The starting design is a 68-residue minibinder that lays its third strand along a strand of its target, a DUF6894 family protein from the Sinorhizobium/Ensifer group, and rests its helix on the neighbouring surface. All structures here are predictions, and every change in binding is computed from them rather than measured.

Target: MRRYLFNIYAAGVVSRDEVGRKYPSDGPAVAYGQRIVDELTKDDDYRDAVIDVITASGRLVARLISSEAPLVYHVGQPTRQVSLH

Starting design: MSEKRKATVNIWKSKKEKNRYRAIILVEGEEPPSRAVIAESEKLVRKLARVLLGEGYEFTIYVEEEEE

Co-folded model of the target and the binder:
């Protein structure tokens, strides 16, 4: 079990985690942070929310944004589907 | 035996800085405070608390003014 801190940053909000949560490894900790950021960003007031997942020793495990963030912006060429109806 | 989860949100309004609030979200059975917050409105604090606590929590909100 390792302690992880979940700091939340958004326009108009800074939330520091002073207690943290224990998880057996990085994966479960990141999964929790991802659920929280996804829930927060459903609200327009939090659409830019970012969560830092940090170990108690100070290591940054991940910086999380909404899983809904657009990923299609720089592929060079869109798909060449030519025969679609 | 009731195992309702309870939480407290203490909010302090700044007298010097418009739109500055400090808050502590405390969940019953956790010591010390679970999370510290700085926000531009009470509404943002309330929304954050709901996301962190989830549904089915009873929470009480106390709002005070800072002495300054």
């Amino acid at each position: 079990m390792r302690r992880y801190l979940f700091n939340i940053y958004a326009a108009g909000v800074v939330s520091r985690d002073e207690v943290g949560r224990k998880y057996p490894s990085d994966g479960p900790a990141v999964a929790y942070g991802q659920r929280i950021v996804d829930e927060l960003t459903k609200d327009d007031d939090y659409r830019d929310a970012v969560i830092d997942v940090i170990t108690a020793s100070g290591r940054l495990v991940a910086r999380l944004i909404s899983s809904e963030a657009p990923l299609v912006y720089h592929v060079g060429q869109p798909t060449r589907q030519v025969s679609l109806h | 035996m009731s195992e309702k989860r309870k939480a407290t949100v203490n909010i302090w309004k700044s007298k010097k800085e418009k739109n500055r609030y400090r808050a502590i979200i405390l969940v019953e059975g956790e010591e010390p405070p679970s999370r510290a917050v700085i926000a531009e409105s009470e509404k943002l604090v309330r929304k954050l608390a709901r996301v962190l606590l989830g549904e089915g929590y009873e929470f009480t909100i106390y709002v005070e003014e800072e002495e300054e």

Binder A36, I38 and E40 pair backbone to backbone with target R16, V14 and G12. Binder R35 forms a salt bridge with target D17 and hydrogen bonds to target S15 and the F6 backbone. On the binder's helix, L44 lies against target G12, V13, D45 and Y46, L48 and V51 meet target L40, and K43 and K47 engage the target's acidic D43 and D45. This is our first incumbent, the best design so far, on which new edits are made.

Problem: What does S34L+E40S+L44F do?

Solution: Predicted affinity decreases. E40 paired with target G12, L44 sat against target V13 and Y46, and S34 only grazed the surface. The new design cannot be placed reliably, so we cannot say which contact suffers.

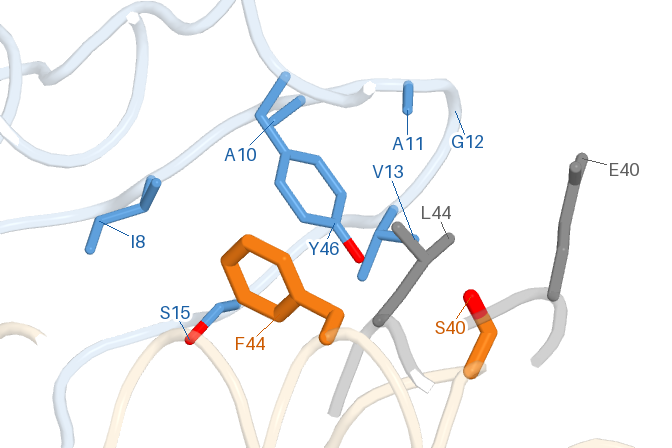
L44F and E40S near target G12, V13 and Y46, with old side chains gray, new ones orange and target residues blue. Here and below, any dashes link polar atoms that lie close in one sampled model; a bond that most other predictions lack is treated as absent in the text.

Problem: How does R35Q+K47L+L48S compare with the start?

Solution: It scores far below. The edits remove the charges that paired with target D17, D43 and D45, and put a small polar group where leucine met target L40. Any of these could matter, but there is no dependable pose to check.

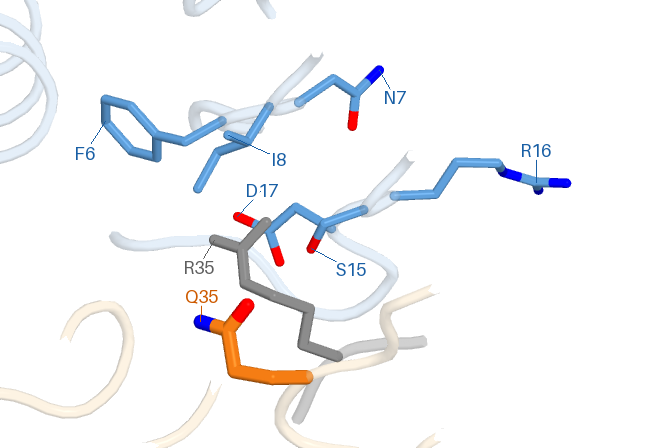
R35Q laid onto the incumbent's pose, beside target F6, S15 and D17.

Problem: Suppose we add aromatic rings with A39W+V51Y. What follows?

Solution: The pair is predicted to weaken binding greatly. A39 skimmed target G12 and V13, while V51 rested on target E39 and L40. The rings may lack room, though their placement is uncertain.

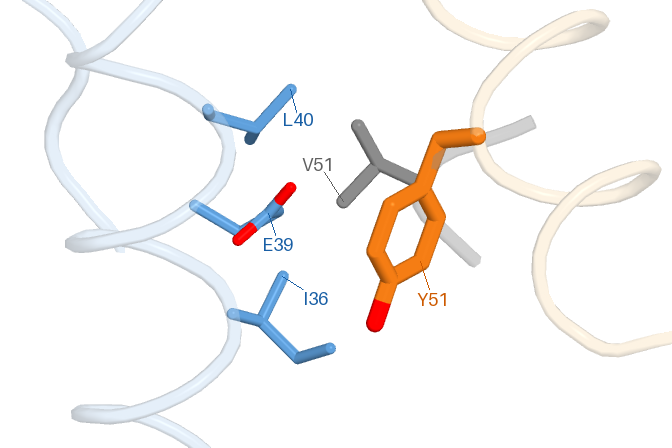
V51Y laid onto the incumbent's pose, facing target I36, E39 and L40.

Problem: And R35F+I38W+V51Y?

Solution: Predicted affinity is far lower. Phenylalanine cannot make the salt bridge or side-chain hydrogen bonds of R35. Yet I38, whose backbone paired with target V14, changes too, as does V51, and no clear pose separates their effects.

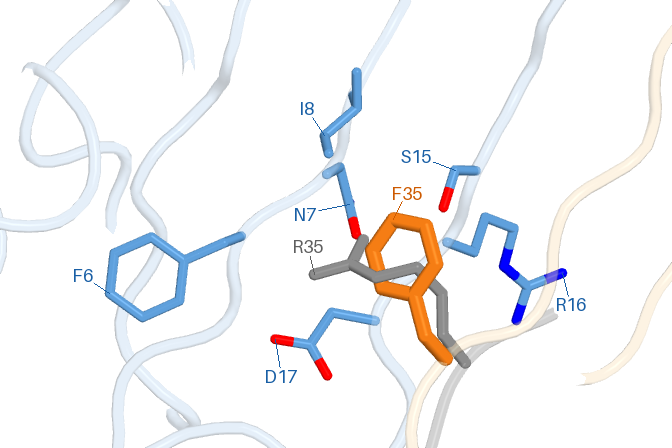
R35F laid onto the incumbent's pose, near target F6, S15 and D17.

Problem: What happens when one isomer replaces another, in L44I?

Solution: This edit alone is expected to reduce affinity sharply. Leucine fitted among target G12, V13, D45 and Y46. Isoleucine branches closer to the backbone and may suit this helical site poorly, an inference with no trustworthy structure behind it.

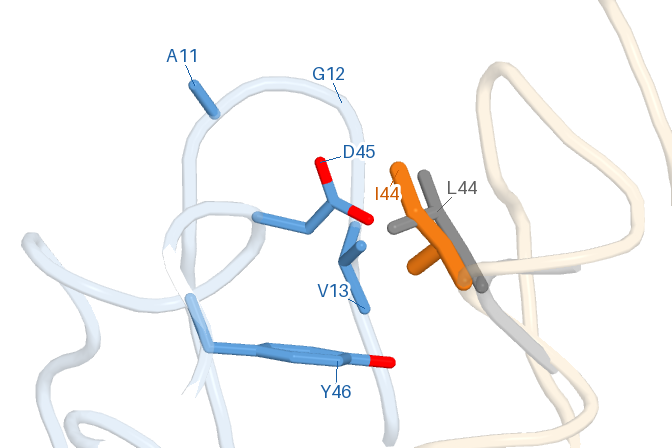
L44I among target G12, V13, D45 and Y46.

Problem: Where does E40S+L44F land, with S34 left alone?

Solution: It scores below the incumbent. F44 still meets target V13 and Y46 but lacks the backbone hydrogen bond to Y46, and S40 no longer pairs with target G12. Binder A36 also loses its bond to target S15, and binder K47 its salt bridge to target D45. Together the edits appear to loosen both strand and helix.

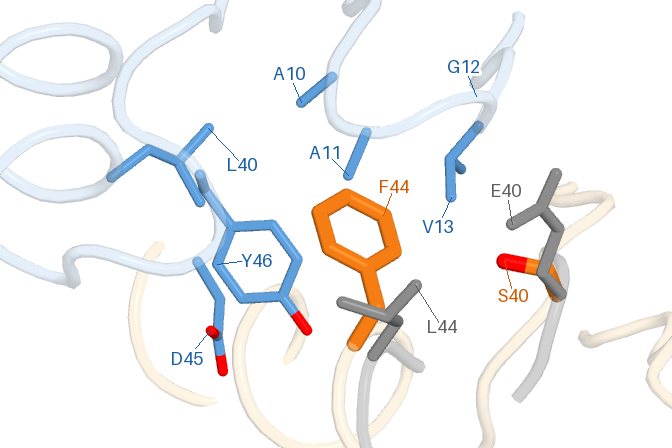
L44F and E40S beside target G12, V13, D45 and Y46.

Problem: What do you expect from K47Y+L52W on the helix?

Solution: Predicted affinity decreases steeply, and no convincing pose emerges. Tyrosine cannot replace the salt bridges from K47 to target D43 and D45. Tryptophan also adds bulk where L52 only brushed target I8 and I36. Either could be responsible.

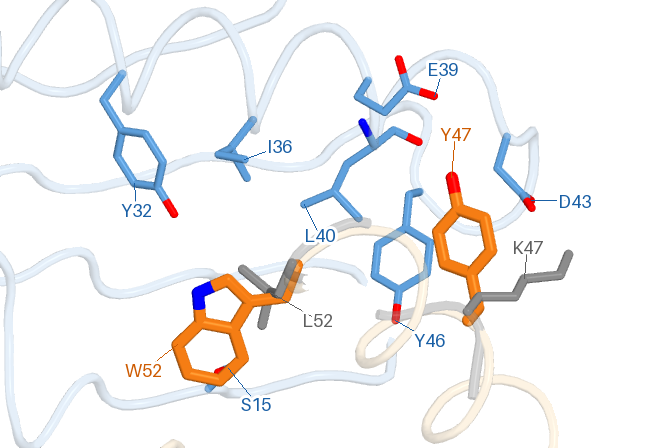
K47Y and L52W laid onto the incumbent's pose, near target I36, D43 and Y46.

Problem: How does P32F+V37E fare?

Solution: It scores far above the start and becomes the incumbent. V37 made only glancing contact, whereas E37 hydrogen bonds to target S15. P32 grazed target V19, and F32 has no steady partner.

The binder also slides along the target strand: A36, I38 and E40 now pair with target E18, R16 and V14, a shift of two residues. Binder A36 gains packing against target V19, and R35 adds a bond to the target S15 backbone. A polar side chain facing that serine plausibly favors the new register, but neither edit is tested alone.

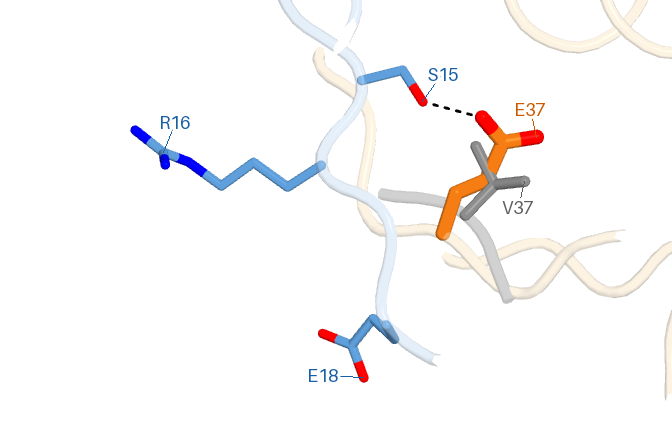
V37E near target S15, R16 and E18, with the old binder laid onto the new pose.

Problem: From here, what does E37W+I38H+E40Y do?

Solution: It is predicted to weaken binding severely. E37 bonded to target S15, I38 lay against target E18, and E40 held target V13 and V14. Rings at all these positions may disturb the strand pairing, although the new arrangement is unresolved.

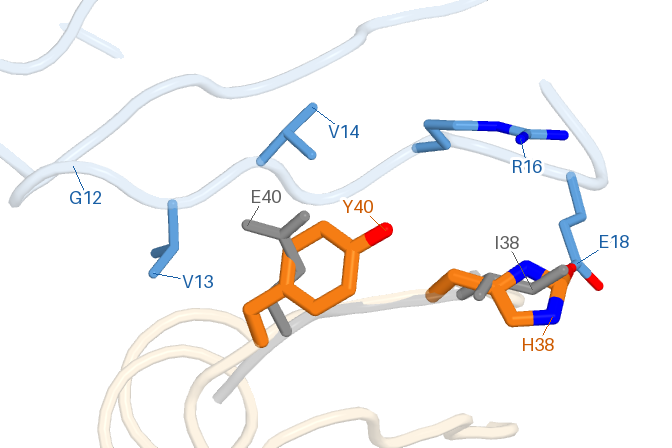
I38H and E40Y along target V13, V14, R16 and E18.

Problem: What about S34L by itself?

Solution: Predicted affinity increases, and the edit is carried forward. Leucine, like serine, hardly reaches target R21, so direct contact explains little. Binder F32 now settles against target V19, which suggests an indirect effect on the adjoining loop.

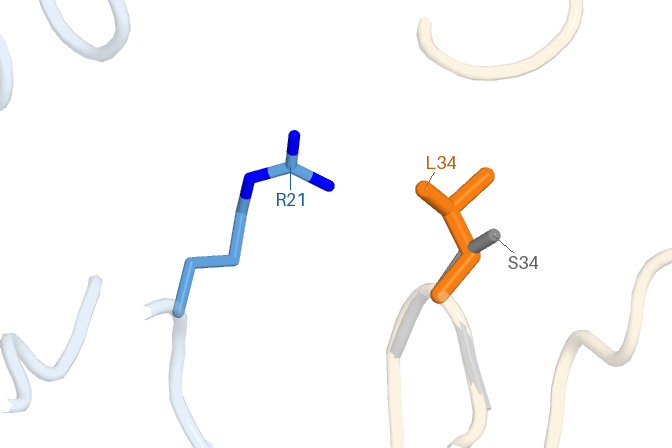
S34L beside target R21.

Problem: Where does E37Q+A39L+L52V stand?

Solution: Far below the incumbent in score, with no reliable pose. E37 and A39 both contacted target S15, and L52 rested on target I36. Glutamine alters the hydrogen bonding, leucine may crowd the strand, and valine may fall short; we cannot tell which matters most.

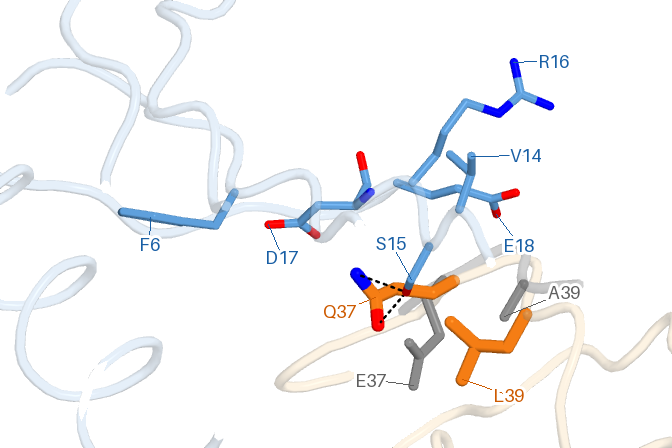
E37Q and A39L near target V14, S15 and R16.

Problem: What comes of E31D+L44F+E68N?

Solution: Predicted affinity is about unchanged, so the incumbent stays. F44 keeps leucine's contacts with target V13 and Y46 and adds target I8, A10 and S15, while binder R22 gains a salt bridge to target E18. Binder positions 31 and 68 have no steady contact before or after. The extra contacts bring no evident net gain.

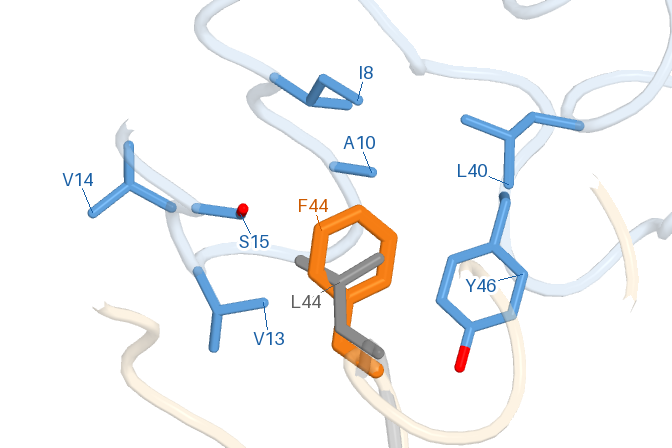
L44F among target I8, A10, V13, S15 and Y46.

Problem: What if a charge replaces a ring, in F32E?

Solution: The design scores level with the incumbent and is not kept. F32 lay against target V19, while E32 merely brushes target K22. The ring's packing therefore seems dispensable.

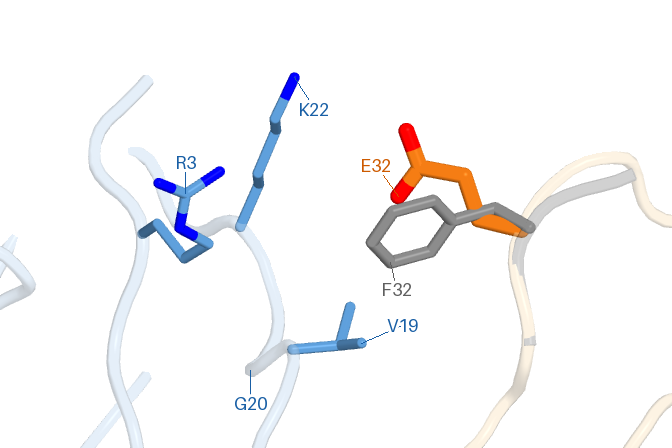
F32E near target V19 and K22.

Problem: How does F32E+L48I+E68N compare?

Solution: It is expected to enhance affinity, and all three edits enter the incumbent. I48 meets target I8 as leucine did, E32 trades target V19 for a light touch on target K22, and position 68 still has no steady partner. Binder L44 gains contact with target V14. Since F32E alone was neutral, subtle repacking around I48 is a reasonable guess, but no design isolates it.

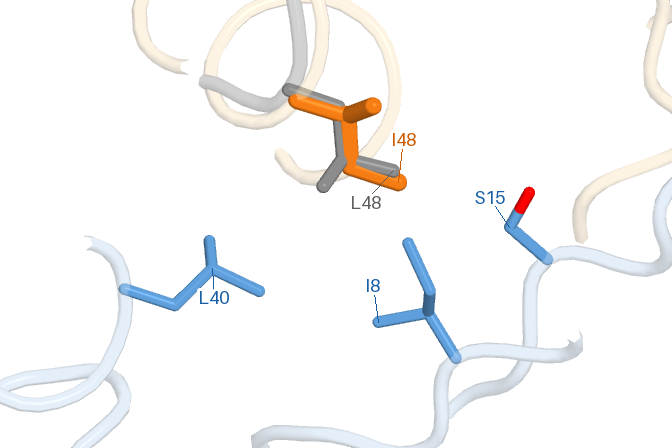
L48I beside target I8, S15 and L40.

Problem: What is the effect of R35I+K47R?

Solution: Predicted affinity is much lower. Isoleucine cannot sustain the polar network of R35 with target F6, S15 and D17. K47R keeps the charge but changes the shape presented to target L40, D43 and Y46. The lost network seems the likelier cause, though the pose is too uncertain to confirm it.

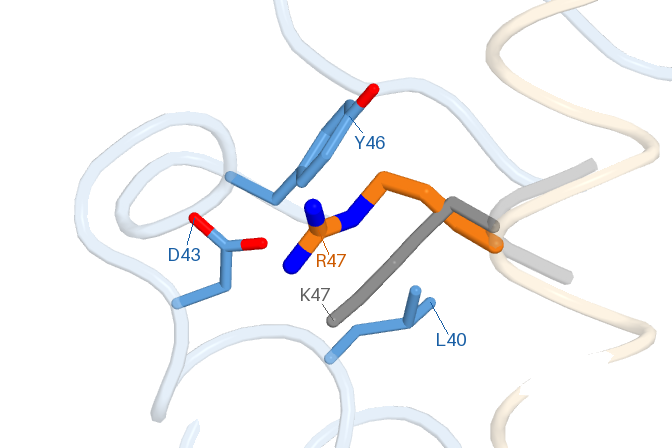
K47R laid onto the incumbent's pose, near target L40, D43 and Y46.

Problem: And what of L34Y+A39Q+L44F?

Solution: The design scores far below the incumbent and finds no settled pose. L34 grazed target R21, A39 sat against target S15, and L44 met target V13, V14 and Y46. L44F was tolerated once in this register, so crowding at binder position 39 is plausible, though unproven.

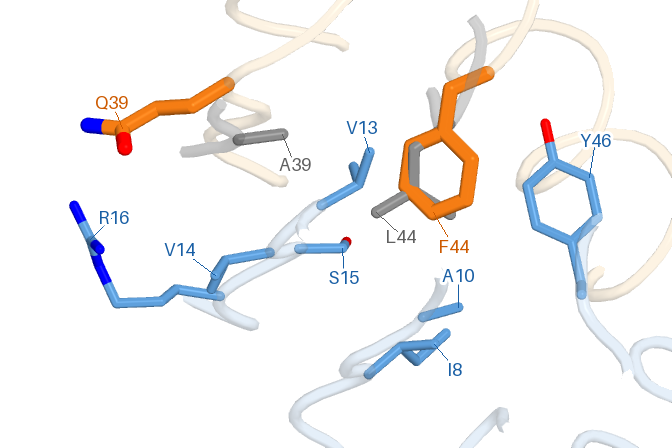
L44F and A39Q near target V13, V14, S15 and Y46.

The best design overall is thus the start with P32E+S34L+V37E+L48I+E68N, and its predicted affinity is far higher, with a confidently modelled interface.

Final design: MSEKRKATVNIWKSKKEKNRYRAIILVEGEEEPLRAEIAESEKLVRKIARVLLGEGYEFTIYVEEEEN

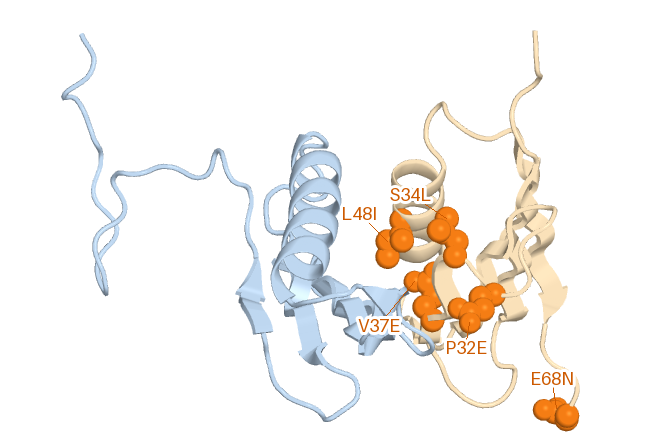
The final complex, with the target pale blue, the binder pale orange and side chains that differ from the start as orange spheres.

What, then, does this target want? The predictions favor a binder strand whose positions 36, 38 and 40 pair with target E18, R16 and V14. Along it they favor arginine at 35 for target D17 and the nearby backbone, glutamate at 37 for target S15, and a small alanine at 39. Leucine is preferred to serine at 34, while 32 accepts either a ring or an acid.

On the binder's helix, they favor aliphatic side chains: L44 against target V13, V14 and Y46, I48 against target I8, and V51 and L52 around target I36. Lysines at 43 and 47 complement target D45 and D43. Isoleucine at 44 is best avoided, at least in the starting pose. Replacing R35 or K47, or enlarging A39 or V51, also looks risky: every design that does so scores far below its incumbent, though always with other edits present.